A tyrosine on a strand of the target meets all three binding loops of the starting nanobody. The target is a FimD/PapC C-terminal domain-containing protein from an unclassified Lysobacter, and the sequence shown may be one domain of it.

Target: MRFSIQKIRAAVLILHDAAGQALPVGTRVHGPGGTDAVVGYDGEVYLESLQDHNDLRIDTPAGACRVRFDYPAHAQGIARIGPLSCAAQVSP

Starting nanobody: QVQLQESGGGLVQAGGSLRLSCAVSGSISRIFQTGWYRQAPGKQREFVASISITGRTRYRDSVKGRFTISRDNAKNTVYLQMNSLKPEDTAVYYCNAIVLESGRRPIYDLYWGQGTQVTVSS

Predicted starting complex, target first:
Amino acid sequence: MRFSIQKIRAAVLILHDAAGQALPVGTRVHGPGGTDAVVGYDGEVYLESLQDHNDLRIDTPAGACRVRFDYPAHAQGIARIGPLSCAAQVSP
Amino acid sequence: QVQLQESGGGLVQAGGSLRLSCAVSGSISRIFQTGWYRQAPGKQREFVASISITGRTRYRDSVKGRFTISRDNAKNTVYLQMNSLKPEDTAVYYCNAIVLESGRRPIYDLYWGQGTQVTVSS
Repeated sequence: MRFSIQKIRAAVLILHDAAGQALPVGTRVHGPGGTDAVVGYDGEVYLESLQDHNDLRIDTPAGACRVRFDYPAHAQGIARIGPLSCAAQVSP
Repeated sequence: QVQLQESGGGLVQAGGSLRLSCAVSGSISRIFQTGWYRQAPGKQREFVASISITGRTRYRDSVKGRFTISRDNAKNTVYLQMNSLKPEDTAVYYCNAIVLESGRRPIYDLYWGQGTQVTVSS
């Protein structure tokens, strides 16, 4: 074990669109360090190597959106974060 | 490279049981989520059950109490125990999985099986 004192910041995020509906299965999430993941059932996506402060791009059929969140301090194992609403990148 | 193979489908009388299996093979580093979906003729594919990396299970309301999803991590296999089957359960059952392949970039992708027919006669 190379990092016995470092916790891996892993989480299942629960992702919703602006209307409160779970994002569709297969929706692509761009994680940190070039990690890509896909949304599963019920808006859930698994990511590792999360930062203390996160801002992730999500590519939906309706367009790109973003979620911003903090990783819980002192989380044990895989955190469960959300529901998070995915905000559209395109303003006005 | 990752392949999903369903088995255990068939013809059964109403009230009977079947156990579906889905073996995930290939160069697998991690599986986030596996699940079962079904599609009856002329209908959209619908969710049945899932099990996540944490062991958390989910079920469609109409199958709760009758169906049980489970997995064997050593075999990368997920099961659907289907009890008290009804004619309404007749469908092609598909498994899926969200998988990180070994030796690939850190990309989780969605894979589907080919499906297995379940027919429940009255």

That tyrosine is Tyr46. It shares the site with Tyr41, several aliphatic residues and the acids Asp42, Glu44 and Glu48. Numbering runs sequentially along each chain, without an antibody scheme. Every structure and effect on binding here is computed, not measured.

## Round 1: Gln33→Val + Ile107→Arg

The predicted interaction of the Gln33→Val + Ile107→Arg variant is far weaker than that of the parent sequence, meaning the best design so far. Gln33 in CDR1 lies against target Gly40 and Tyr41 and hydrogen-bonds to the Tyr41 backbone, while Ile107 in CDR3 touches target Asp36. A valine side chain cannot make that bond, but the variant has no reliable placement, and neither substitution can be blamed alone.

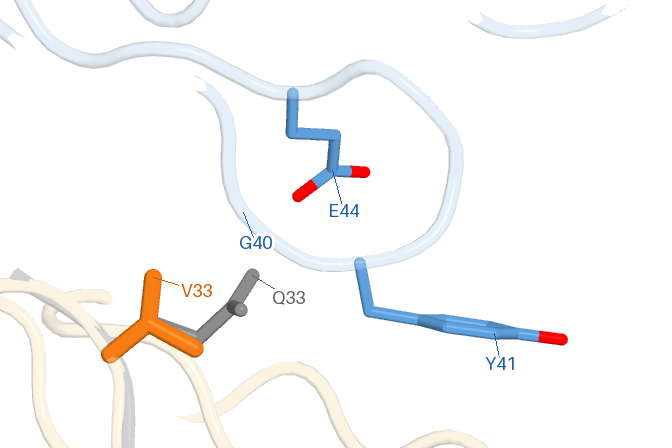
Gln33→Val, overlaid on the parent pose near Gly40, Tyr41 and Glu44, with the old side chain gray, the new orange and target residues blue. The close-ups each come from a single predicted structure, whose polar contacts are dashed; the description keeps to bonds found in a majority of the models.

## Round 2: Phe32→Leu

Relative to the parent sequence, Phe32→Leu is predicted to bind far worse. The CDR1 ring spans target Val12, Glu44, Val45 and Tyr46, and with the smaller leucine no convincing complex forms. This parent appears to depend on the ring's broad coverage.

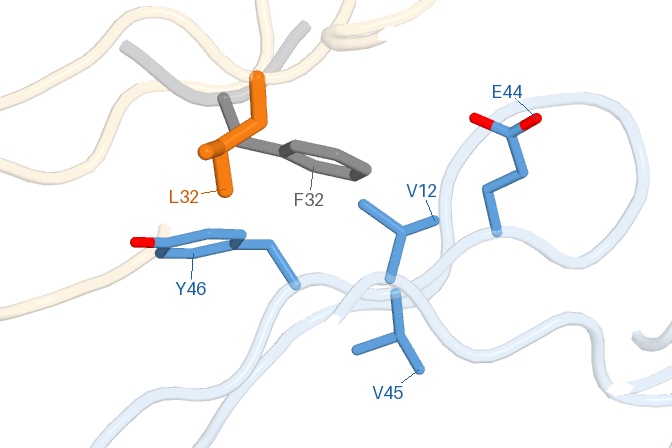
Phe32→Leu beside target Val12, Glu44, Val45 and Tyr46.

## Round 3: Pro106→Asn

The Pro106→Asn change is about neutral for modelled binding, so proline stays. Either CDR3 residue rests on target Thr35 and hydrogen-bonds to target Asp36. That bond joins two backbones, which may explain the tolerance.

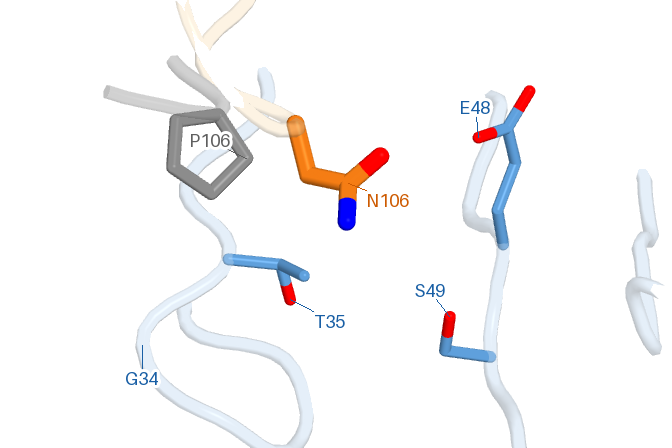
Pro106→Asn with target Gly34, Thr35, Glu48 and Ser49.

## Round 4: Tyr108→Gln

With Tyr108→Gln in the binder, predicted affinity rises. This CDR3 position gives up ring packing on target Tyr46 but keeps its Ala37 contact and Asp36 backbone bond. It gains hydrogen bonds to the target backbone at Val38 and Tyr46, and one between its own backbone and target Arg28. An amide both donates and accepts hydrogen bonds, which plausibly suits exposed strand backbone.

Elsewhere, binder Gln33 gains a bond to target Glu44, while Pro106 loses its bond to target Asp36 and Ile107 its packing there. The variant becomes the parent sequence.

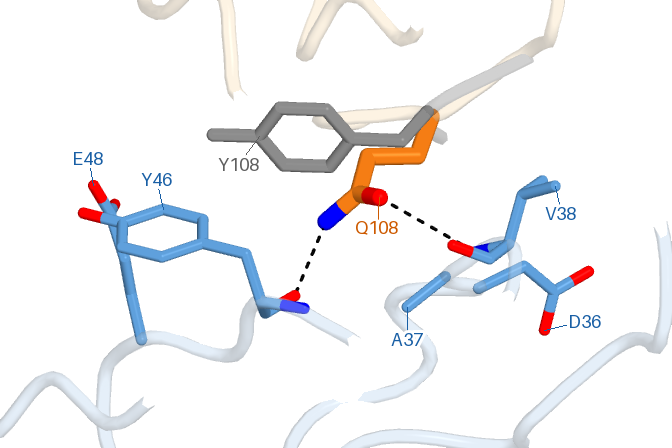
Tyr108→Gln among target Asp36, Ala37, Val38 and Tyr46.

## Round 5: Gly35→Ser + Ile98→Leu

The Gly35→Ser + Ile98→Leu variant roughly keeps the parent's computed binding strength. Ser35 in CDR1 grazes target Tyr41, where glycine has no lasting contact, and Leu98 in CDR3 extends its packing from target Val38 to Gly40 and Tyr46. Binder Arg30 and Phe32 lose some packing, possibly cancelling these gains. Neither substitution is kept.

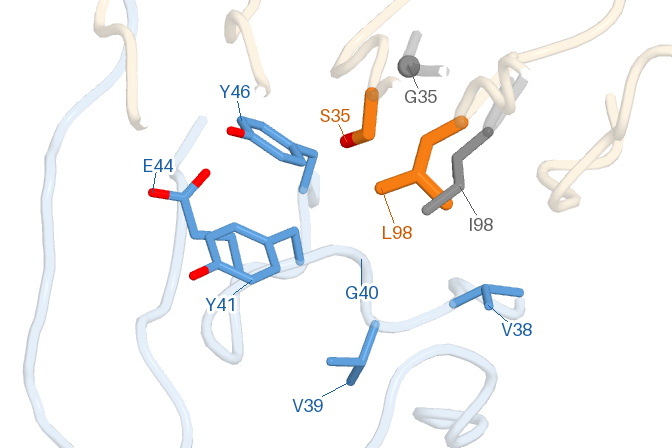
Gly35→Ser + Ile98→Leu near target Val38, Gly40, Tyr41 and Tyr46.

## Round 6: Phe32→Met

The Phe32→Met change severely hurts predicted binding. Of the ring's target partners, methionine retains only Tyr46, and binder Arg30 loses its salt bridge to target Glu48. A flexible chain seems unable to replace the flat ring in this parent.

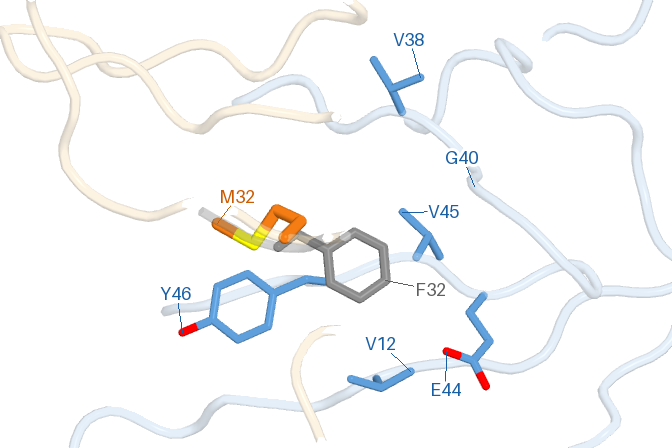
Phe32→Met beside target Val12, Glu44, Val45 and Tyr46.

## Round 7: Ile107→Tyr

When Ile107→Tyr enters the binder, expected affinity holds. Isoleucine now only brushes target Asp36, and tyrosine merely skims Asp36 and Arg28. The larger side chain apparently finds little to grip, and isoleucine stays.

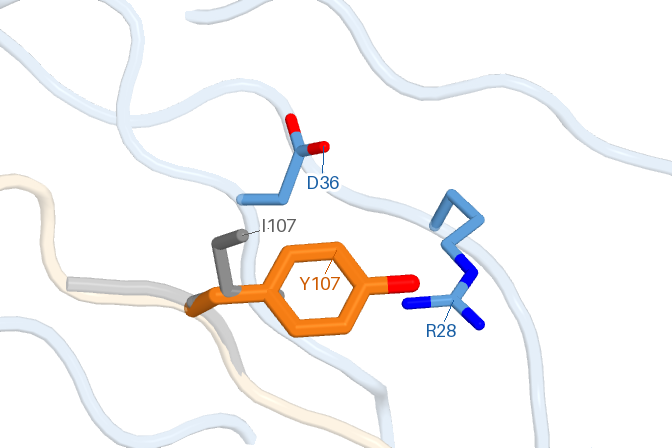
Ile107→Tyr near target Arg28 and Asp36.

## Round 8: Arg30→Leu + Gln33→Asn

The modelled interaction of the Arg30→Leu + Gln33→Asn variant loses much strength against the parent sequence. Leu30 in CDR1 still touches target Tyr46 but cannot pair with Glu48. Asn33, one methylene shorter than glutamine, keeps its packing on target Tyr41 but loses Gly40 and the hydrogen bonds to Tyr41 and Glu44. Binder Ile53 also leaves target Tyr46 and Ile78. Either substitution could contribute.

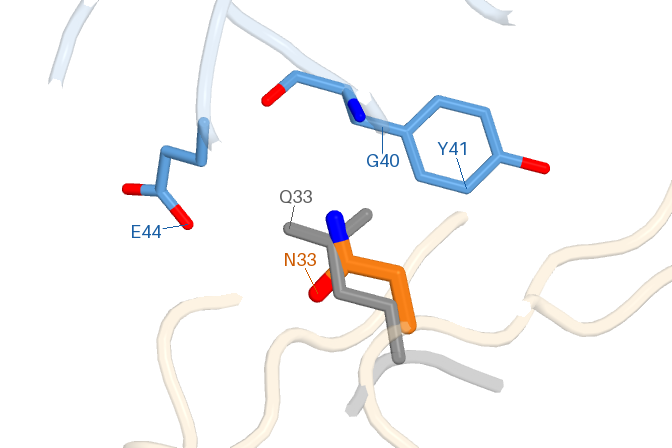
Gln33→Asn beside target Gly40, Tyr41 and Glu44.

## Round 9: Ile53→Val

Relative to the parent sequence, Ile53→Val is expected to bind worse. Isoleucine in CDR2 bridges target Tyr46 and Ile78, whereas valine reaches only Ile78. The lost nonpolar contact seems to outweigh a new hydrogen bond from binder Arg30 to target Tyr46.

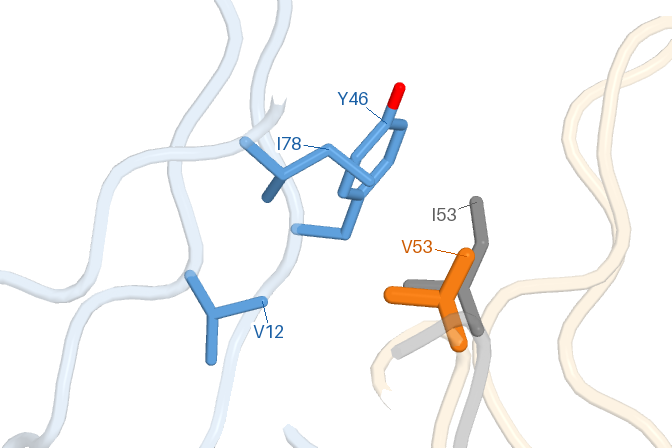
Ile53→Val with target Val12, Tyr46 and Ile78.

## Round 10: Phe32→Leu + Ser52→Asn

The Phe32→Leu + Ser52→Asn change helps predicted binding, and both substitutions are carried forward. Leu32 contacts only target Tyr46, but Asn52 in CDR2 hydrogen-bonds to target Glu44, which serine scarcely reaches. Binder Pro106 regains its backbone bond to target Asp36, while Arg30 loses its packing against target Tyr46.

Leucine alone is very costly in round 2, so the new polar anchor may relieve the need for a ring. However, that earlier parent also lacks Gln108, and Asn52 is never introduced alone.

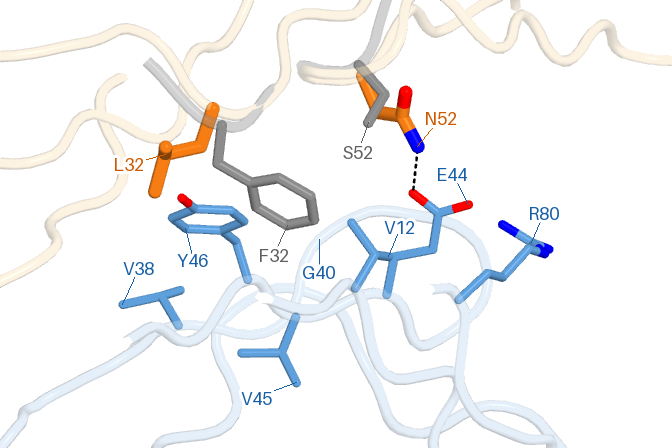
Phe32→Leu + Ser52→Asn near target Val12, Glu44, Tyr46 and Arg80.

## Round 11: Arg30→Ser + Leu32→Ile

With Arg30→Ser + Leu32→Ile, computed affinity holds, and the parent stands. Ile32 touches target Tyr46 as leucine does. Ser30 gives up the hydrogen bond to target Tyr46 and the Glu48 salt bridge, and binder Gln33 loses its packing on target Tyr41 and its bond to Glu44. The contacts do not explain why this costs so little.

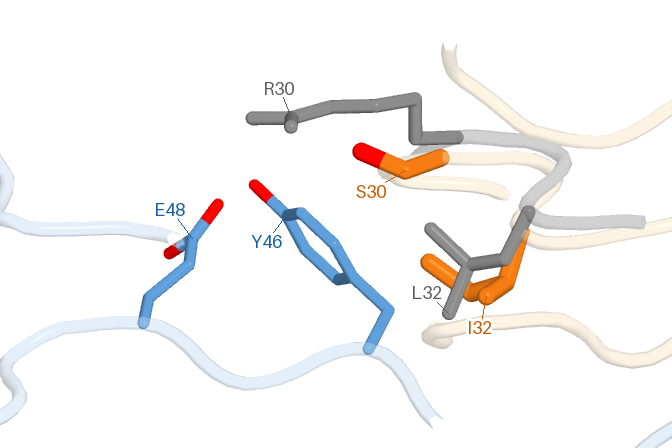
Arg30→Ser + Leu32→Ile beside target Tyr46 and Glu48.

## Round 12: Pro106→Asn

On this newer parent, the Pro106→Asn variant again keeps about the same predicted strength and is set aside. The backbone bond to target Asp36 survives, although packing on Thr35 disappears, as does that of binder Gln33 on target Tyr41.

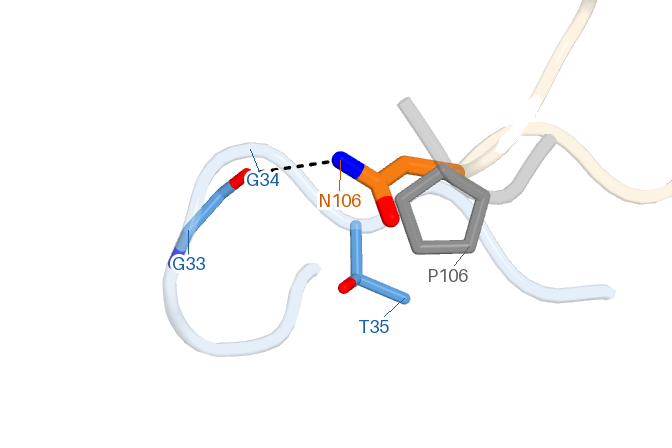
Pro106→Asn near target Gly33, Gly34 and Thr35.

## Round 13: Arg30→Phe + Arg105→Lys

Compared with the parent sequence, Arg30→Phe + Arg105→Lys is predicted to bind worse. Phe30 makes no stable contact to replace arginine's bonds to target Tyr46 and Glu48. In CDR3, Arg105 hydrogen-bonds to the backbone of target Gly34, which lysine only grazes. Polar links vanish in both loops, and their effects cannot be separated.

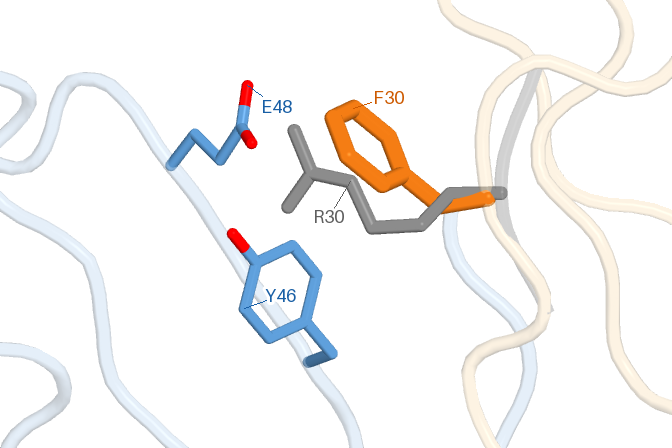
Arg30→Phe with target Tyr46 and Glu48.

## Round 14: Arg30→Lys

The Arg30→Lys change is roughly neutral for computed binding. Lysine preserves both the hydrogen bond to target Tyr46 and the salt bridge to Glu48, suggesting that either long cation serves. Arginine stays.

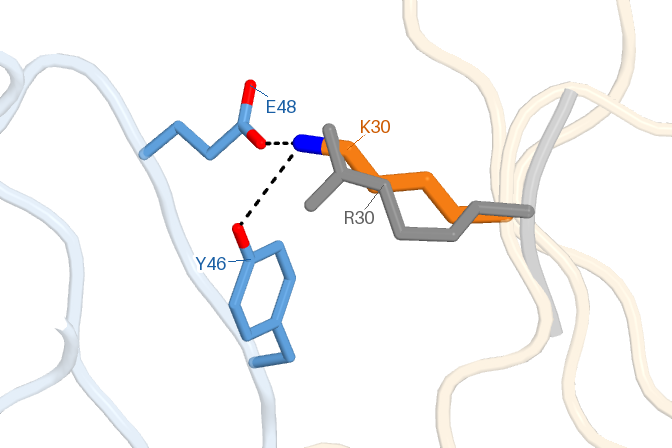
Arg30→Lys with target Tyr46 and Glu48.

## Round 15: Leu32→Gly

When Leu32→Gly enters the binder, predicted affinity holds. Position 32 leaves target Tyr46, but binder Leu100 now lies against that ring, and Arg58 gains a salt bridge to target Glu44. These gains may also offset the loss of Gln33's bond to target Glu44 and Ile53's contact with target Ile78. Leucine stays, though a once-sensitive position now looks dispensable.

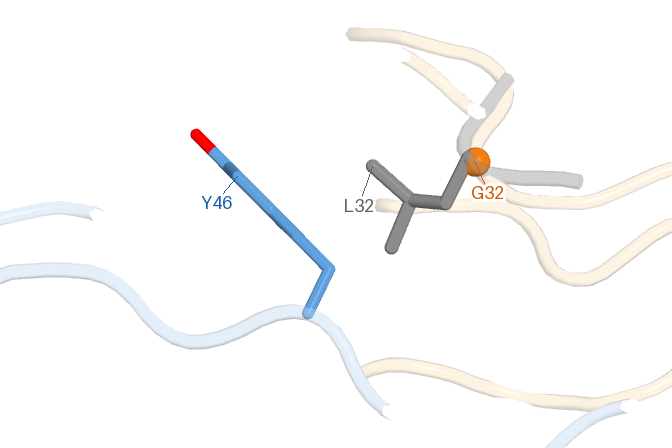
Leu32→Gly beside target Tyr46.

## Round 16: Arg30→Ile + Asn96→Pro

The modelled interaction of the Arg30→Ile + Asn96→Pro variant is weaker than the parent's. Ile30 loses the bonds to target Tyr46 and Glu48. In CDR3, the Pro96 backbone hydrogen-bonds to target Tyr41, whereas Asn96 has no lasting target contact. Binder Tyr37 replaces Phe47 and Arg58 against that tyrosine, and Ile98 reaches target Gly40. Either this rearrangement or the lost arginine could carry the cost.

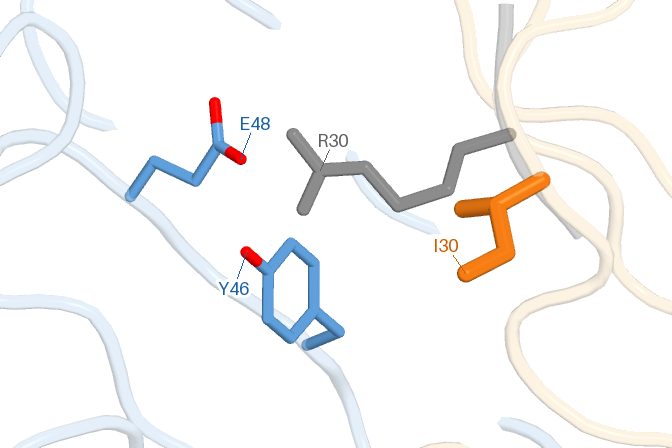
Arg30→Ile with target Tyr46 and Glu48.

## Round 17: Arg30→Lys + Asn52→His

Relative to the parent sequence, Arg30→Lys + Asn52→His is expected to bind far worse. Lys30 keeps the salt bridge to target Glu48 but not the Tyr46 bond, and His52 trades the hydrogen bond to target Glu44 for packing on Val12. Binder Arg58 gains a bridge to Glu44, but Gln33 loses its bond there, Ile53 leaves target Ile78, and Pro106 loses its backbone bond. Since Arg30→Lys alone is neutral on this parent, histidine is the likely cause.

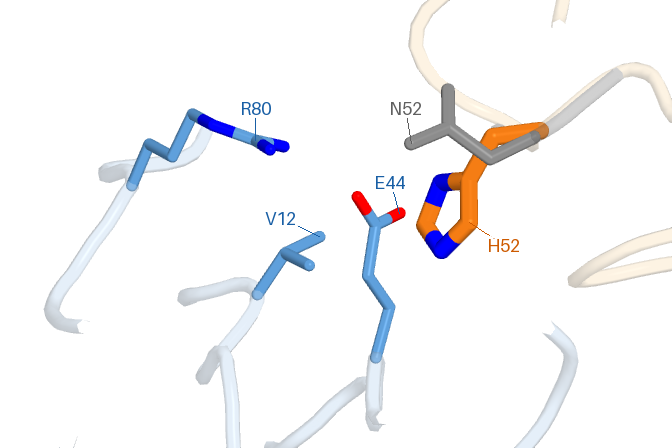
Asn52→His near target Val12, Glu44 and Arg80.

## Round 18: Arg58→His + Glu101→Leu

The Arg58→His + Glu101→Leu change helps predicted binding, and both substitutions are kept. Arg58 in CDR2 touches target Tyr41 and pairs with Asp42, but sits near the like charge of target Arg80. Histidine rests on Tyr41 and Asp42 and, being mostly uncharged, may ease that repulsion. Position 101 in CDR3 has no stable target contact before or after, though an indirect contribution cannot be excluded.

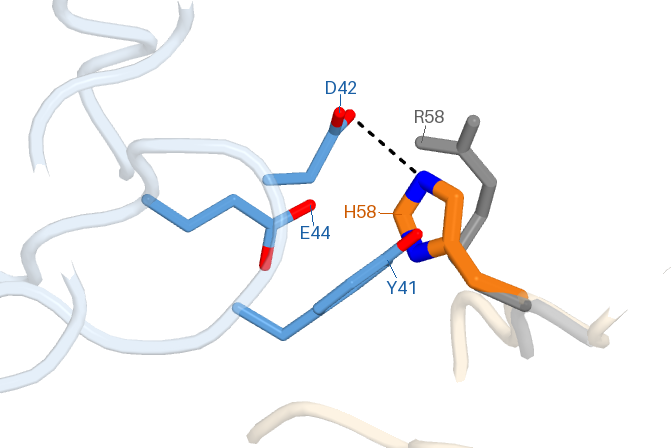
Arg58→His beside target Tyr41, Asp42 and Glu44.

## The final design

The best design carries Phe32→Leu + Ser52→Asn + Arg58→His + Glu101→Leu + Tyr108→Gln. It is predicted to bind far better than the starting nanobody, through a confidently modelled interface.

Final nanobody: QVQLQESGGGLVQAGGSLRLSCAVSGSISRILQTGWYRQAPGKQREFVASINITGRTHYRDSVKGRFTISRDNAKNTVYLQMNSLKPEDTAVYYCNAIVLLSGRRPIQDLYWGQGTQVTVSS

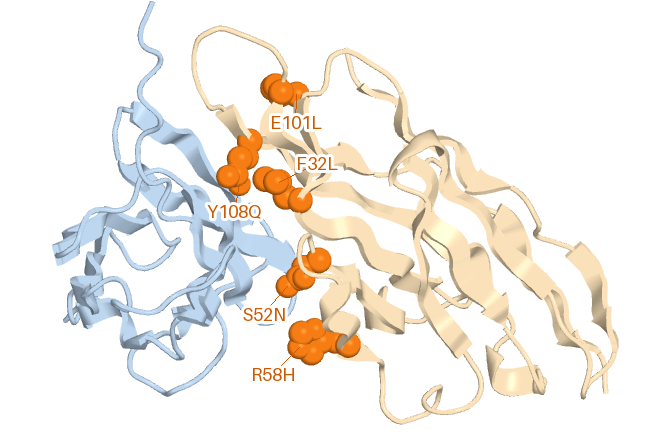
The final complex, with the target pale blue, the binder pale orange and substituted side chains as orange spheres.

The predictions favor a binder that places amides against this target's backbone and acids: Gln108 at the target's Val38 and Tyr46 backbone, Gln33 at its Tyr41 backbone, and Asn52 at its Glu44. They also favor an aliphatic residue at binder position 53 long enough to span target Tyr46 and Ile78, and His58 near target Tyr41 and Asp42, at least together with Leu101.

Arginine or lysine at binder position 30 suits target Glu48. Serine is tolerated there in one pairing, whereas every pairing with a hydrophobic replacement fares worse. Binder positions 106 and 107 accept asparagine and tyrosine, respectively.

The predictions argue against valine at binder position 53, histidine at 52 and, on paired evidence only, shorter side chains at 33. They also argue against removing the Phe32 ring unless other support, here probably Asn52 with Gln108, is in place.